# Interface replacements in a minibinder against an ABM domain-containing protein

The target is an ABM domain-containing protein from unclassified Novosphingobium.

Target sequence: MDLLIKHYVLRAKEGAAEALLAELGRLSELLSALDGVVGVDIWQDEADANRCIFIERWQSAAHYAEGSQRIDKAAFKALIAHLGAPPEVSTLNARGVGEG

Starting binder sequence: NLENMSLEELKKYFKEKFQKLIENAPFPSDNDKRLLEFILNQFQDEAEQLLSVFKSRGELSSKSSHDQFLKVMNDYLEFFEEILEEFKKENKQ

All structures and binding outcomes described here are computed, and none is measured.

## Helix 2 and the facing side of helix 3

Our reading of the binder mutant Q49->M + L50->Q is that predicted affinity hardly changes. On helix 2, M49 keeps the glutamine's contact with target Y64 and adds A61 and A65, while Q50 hydrogen-bonds to target Q69, which leucine only grazes. Binder N31 loses its packing against target G84. The starting design remains the incumbent.

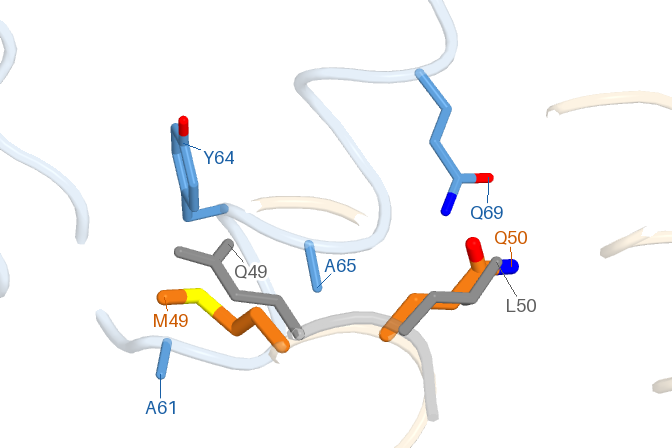
Q49->M + L50->Q beside target A61, Y64, A65 and Q69, with old side chains gray, new ones orange and target residues blue. In every panel, a dashed line is a polar contact in that particular model; the text counts only contacts that most of the models share.

In the E46->R + F79->K mutant, the modelled interaction with the target is weakened. R46 exchanges a salt bridge to target K73 for hydrogen bonds to Y64 and S68. K79 reaches the backbone of target Q69 but abandons K73, F76 and I80, and the binder shifts. Lost nonpolar packing and added positive charge near a target lysine may both contribute.

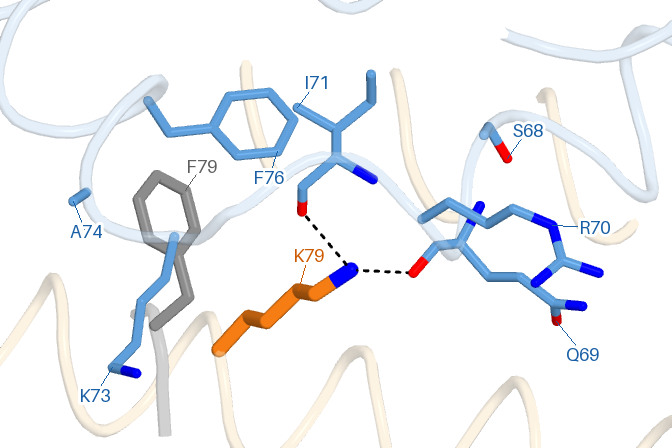
F79->K with target Q69, K73 and F76.

L35->Y + F38->M leaves the binder's predicted hold much looser than the incumbent's. L35 rests on target L83 and P86, whereas Y35 meets I80. Of the target residues under F38 (P86, P87 and V89), M38 retains only P87. The binder shifts, suggesting that this nonpolar patch is sensitive to side-chain shape.

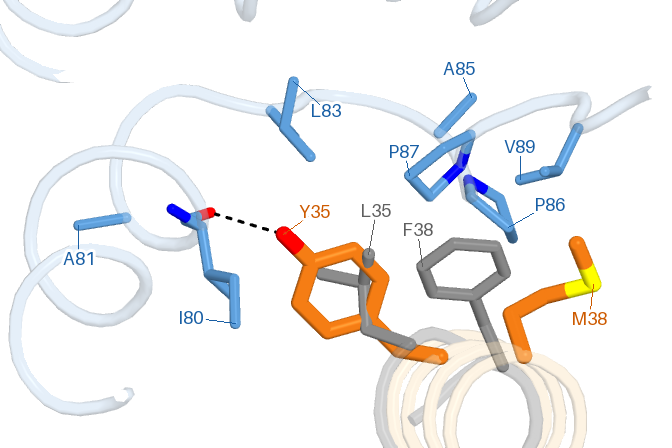
L35->Y + F38->M with target I80, L83, P86, P87 and V89.

In the F79->H + E86->I mutant, the binder's computed hold is weaker. The smaller, more polar histidine keeps target K73 but releases F76 and I80. I86 still lies against target K77 but cannot form the glutamate's salt bridge. Their effects are not separated here.

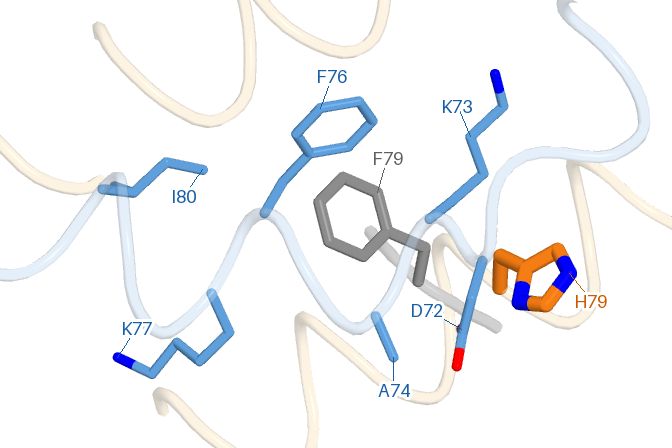
F79->H near target K73, F76, K77 and I80.

Relative to the incumbent, N31->T + V53->L is predicted to be a stronger binder. The longer leucine extends the valine's contact with target A62 to A65 and E66, and binder D45 gains a salt bridge to target K6. T31 gives up hydrogen bonds to the backbone of target L83 and A85. Broader packing plausibly outweighs that loss, although neither replacement is tested alone. Both are carried forward in the new incumbent.

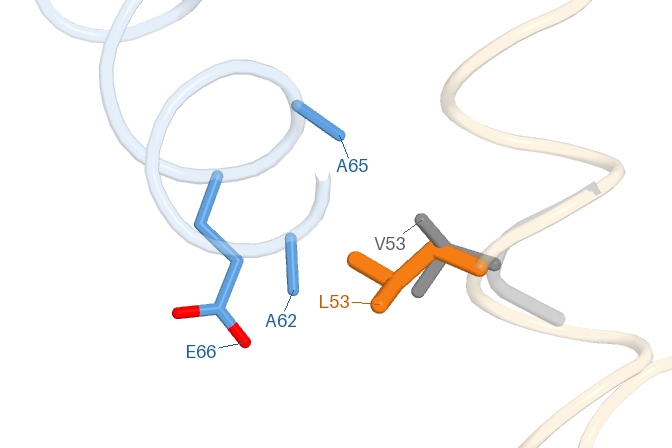
V53->L beside target A62, A65 and E66.

For R57->V + F87->L, the prediction is a large loss in affinity. Valine cannot reproduce the arginine's salt bridge to target E66, and L87 loses the phenylalanine's contact with target I80. Binder L35 also parts from target L83, and binder I83 from target K77. Leaving target E66 without a positive partner may account for part of the loss.

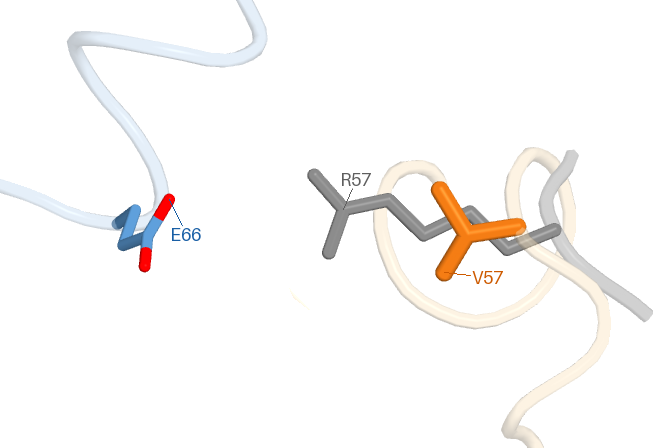
R57->V and target E66.

In the D75->Q + F79->Y mutant, the predicted interaction is weakened. Binder position 75 only skims the target with either side chain. F79 spans target K73, F76, K77 and I80 in the incumbent, but Y79 keeps only K73, suggesting that the added hydroxyl is poorly accommodated.

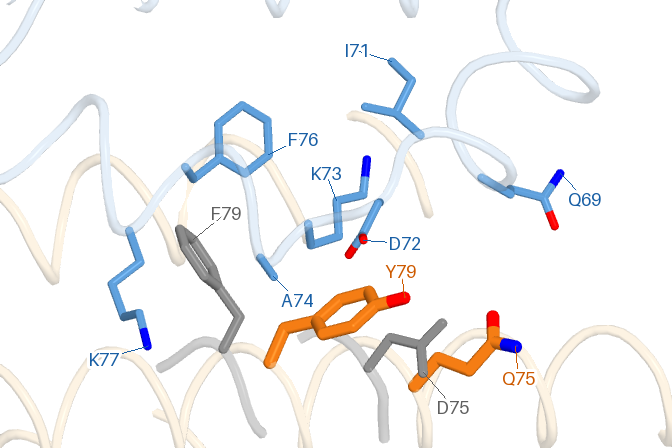
D75->Q + F79->Y with target Q69, K73, F76 and K77.

E82->Q + E86->W leaves the modelled hold about as it is. Both glutamates lie against target K77, with E86 forming a salt bridge. Q82 disengages, while W86 covers target K77 and A81. Either the charge pair is dispensable or the indole's packing offsets its loss. The incumbent is retained.

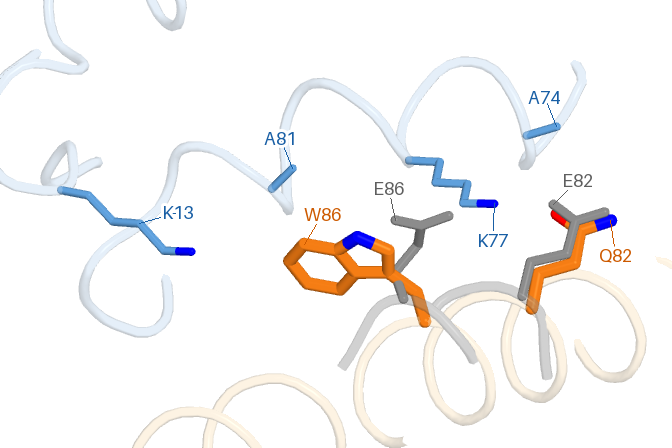
E82->Q + E86->W near target K77 and A81.

In the L53->Y + D75->E mutant, the binder's hold is expected to be weaker. Y53 keeps target A62 and A65 but loses E66, which also loses its salt bridge to binder R57. E75 lacks even the aspartate's glancing contact with target K73. The bulky ring may disturb the arrangement around target E66.

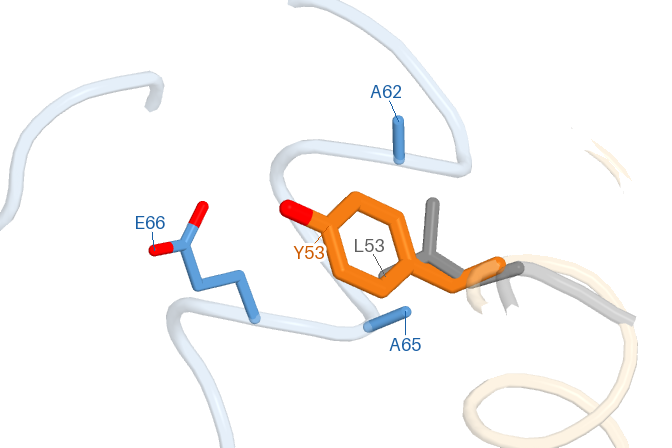
L53->Y beside target A62, A65 and E66.

## The target's proline loop and lysine-bearing helix

Compared with the incumbent, L35->D + E86->L is predicted to be a far weaker binder. The mutant cannot be placed reliably on the target, so its contacts are unknown. In the incumbent, L35 lies on target L83 and P86, and E86 pairs with target K77. Since binder position 86 accepts uncharged tryptophan, the likelier problem is a carboxylate facing a nonpolar patch.

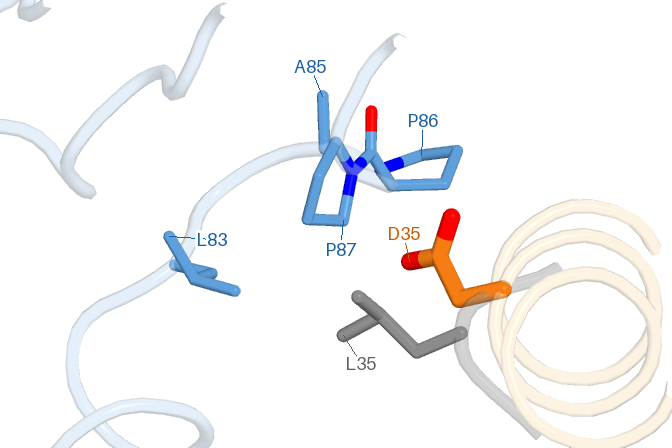
L35->D laid onto the incumbent's pose, with target L83, A85, P86 and P87.

We read N4->G + E46->Q as making no real difference to predicted affinity. Binder position 4 lies in a loop and has no lasting target contact in either form. Q46 loses the salt bridge to target K73 and the backbone hydrogen bond to Q69, and merely brushes target Y64 and S68. Those polar bonds therefore appear dispensable. Neither replacement is kept.

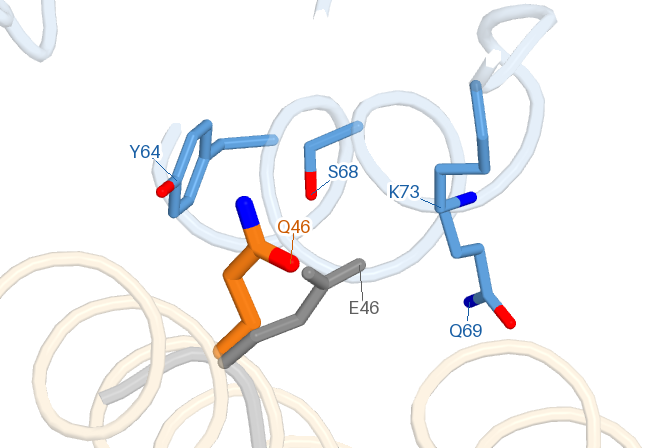
E46->Q with target Y64, S68, Q69 and K73.

In the R34->F + E86->D mutant, the computed interaction is weakened. F34 sits on target P86 as arginine does, and the shorter D86 keeps the salt bridge to target K77 without packing against it. The cost may be partly indirect, since binder L35, Q68 and I83 lose contacts with target P86, Q69 and I80, respectively.

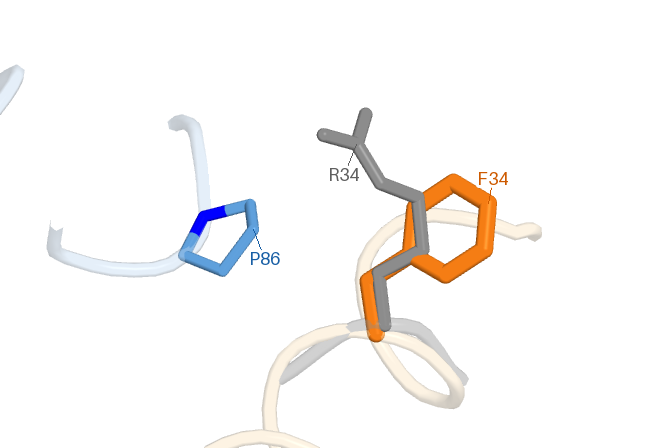
R34->F beside target P86.

Q42->M + E46->Q leaves the predicted hold essentially unchanged, and the incumbent stands. Binder Q42 only grazes target Y8 and V89, and methionine finds no stable partner. Q46 again forfeits the bonds to target Q69 and K73, supporting the inference that they contribute little.

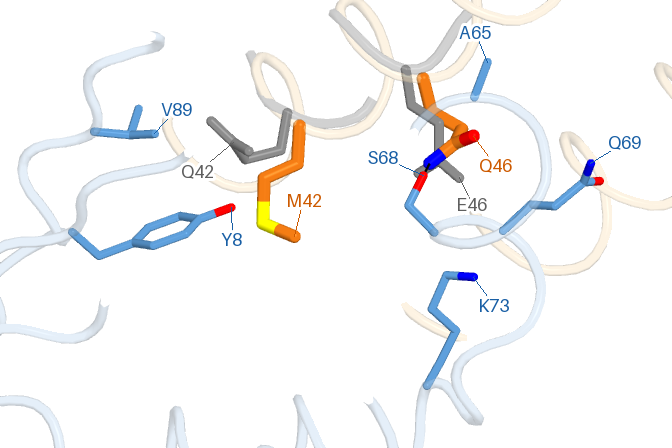
Q42->M + E46->Q with target Y8, S68, Q69, K73 and V89.

In the E46->D + F79->D mutant, the modelled hold is far weaker. D46 loses the glutamate's bonds to target Q69 and K73. D79 keeps target K73 but leaves F76, K77 and I80. As with lysine, histidine and tyrosine at binder position 79, loss of the phenyl ring's nonpolar packing is a likely contributor.

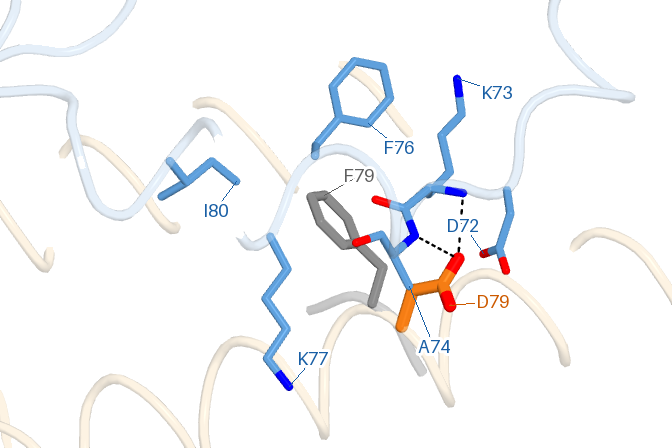
F79->D near target K73, F76, K77 and I80.

As a variant of the incumbent, L35->I + I83->D is predicted to bind about equally well. I35 preserves the leucine's contacts with target L83 and P86 and adds I80 and A85. D83 gives up packing on target K77 and I80, retaining only a faint contact with the lysine. The replacements may each be tolerated or may cancel, and neither is adopted.

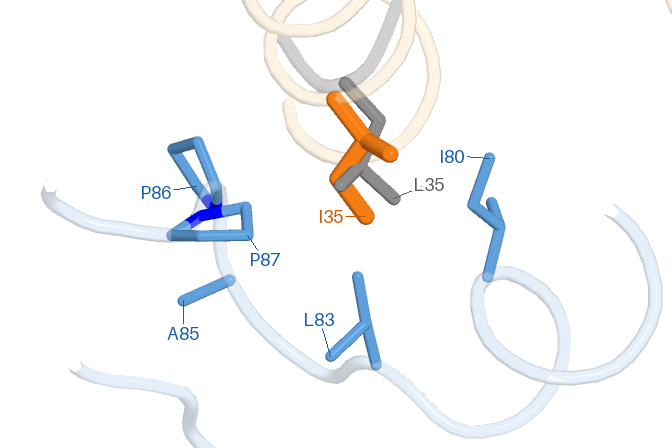
L35->I with target I80, L83, A85 and P86.

For L35->Q + I83->F, a large loss in affinity is expected. Q35 only skims the target surface around L83 and P86 that leucine engages, while F83 keeps target I80 but not K77. Together with the tyrosine, aspartate and isoleucine mutants, this suggests that binder position 35 needs an aliphatic side chain.

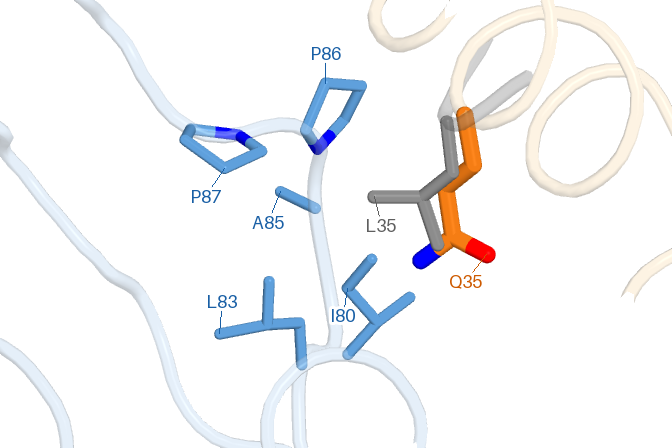
L35->Q with target I80, L83, A85 and P86.

## The surface around target E66 and Q69

In the L50->A + R57->M mutant, the predicted interaction is greatly weakened. A50 settles against target Q69, which leucine scarcely reaches, but M57 loses the salt bridge to target E66. Other contacts rearrange, with binder D45 leaving target K6 and binder Q49 leaving target Y64. As with R57->V, an unpaired target E66 is a plausible cause.

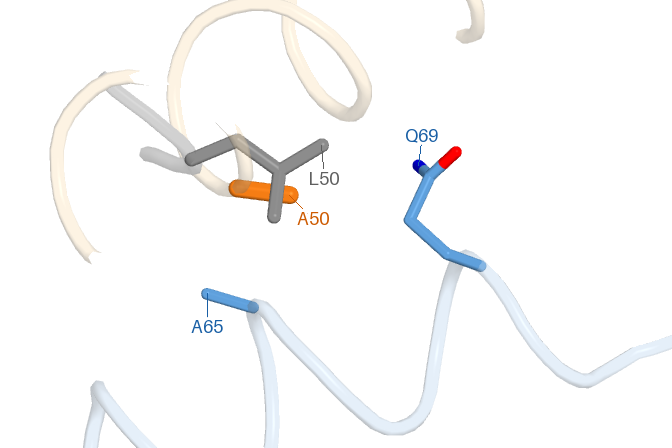
L50->A beside target A65 and Q69.

F38->M + Q68->Y leaves the computed hold much looser. M38 keeps target P86 and V89 but loses P87, and neighbouring binder residues R34 and L35 also lose packing. Y68 replaces a hydrogen bond to target Q69 with glancing contacts at E66 and Q69. Both mutants containing M38 fare poorly, suggesting that a flat ring suits the target prolines better, although neither isolates this replacement.

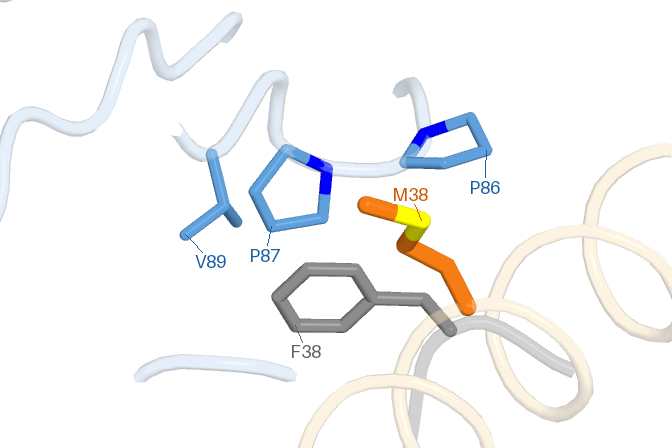
F38->M with target P86, P87 and V89.

In the Q68->R + F87->Y mutant, the binder's predicted hold is far stronger. On helix 3, R68 keeps the hydrogen bond to target Q69 and engages target E66 through both a salt bridge and a backbone hydrogen bond, despite the nearby positive charge of target R70. Y87 loses the contact with target I80, and binder E46 and R57 lose their salt bridges. The contacts point to R68, which takes over target E66 from R57, but a contribution from Y87 cannot be excluded. This mutant becomes the incumbent.

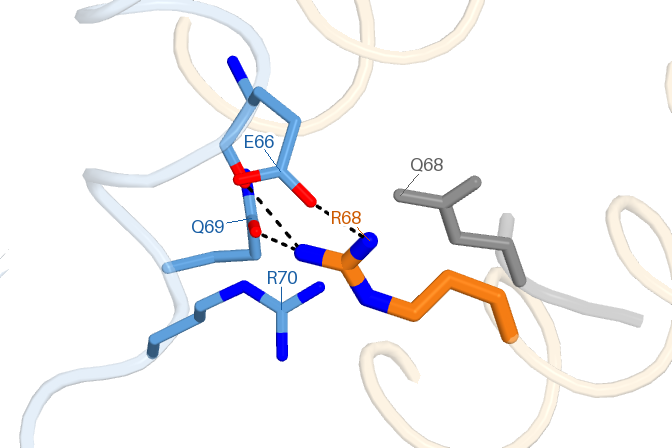
Q68->R with target E66, Q69 and R70.

## The complete interface

The best design overall carries N31->T + V53->L + Q68->R + F87->Y. It is predicted to bind far better than the starting design, and its interface is modelled with confidence.

Final binder sequence: NLENMSLEELKKYFKEKFQKLIENAPFPSDTDKRLLEFILNQFQDEAEQLLSLFKSRGELSSKSSHDRFLKVMNDYLEFFEEILEEYKKENKQ

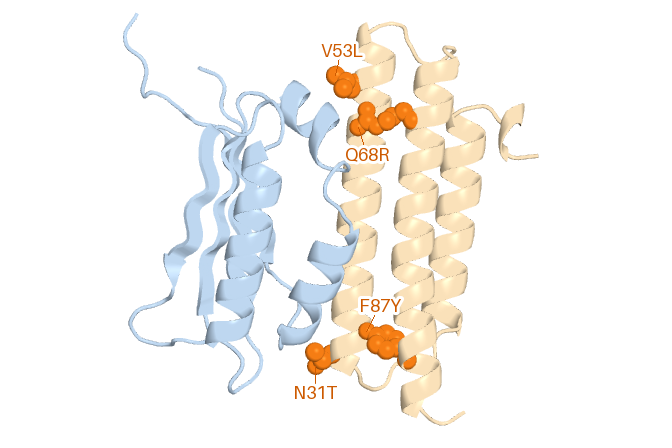
The final complex, with the target pale blue, the binder pale orange and side chains that differ from the start as orange spheres.

Because replacements come in pairs, preferences at single positions are inferences. The predictions favor nonpolar anchors of particular shapes: leucine or isoleucine at binder position 35 against target L83 and P86, phenylalanine at 38 against target P87 and V89, and phenylalanine at 79 against target K73, F76 and K77. They also favor leucine at binder position 53 over target A62 and A65, and a positive partner for target E66, supplied in the best design by arginine at 68. The salt bridges from binder positions 46 and 86 to the target lysines appear replaceable.

The predictions disfavor polar or charged residues at binder positions 35 and 79, including tyrosine, as well as methionine at 38, tyrosine at 53, and removal of the arginine paired with target E66 when no other takes its place.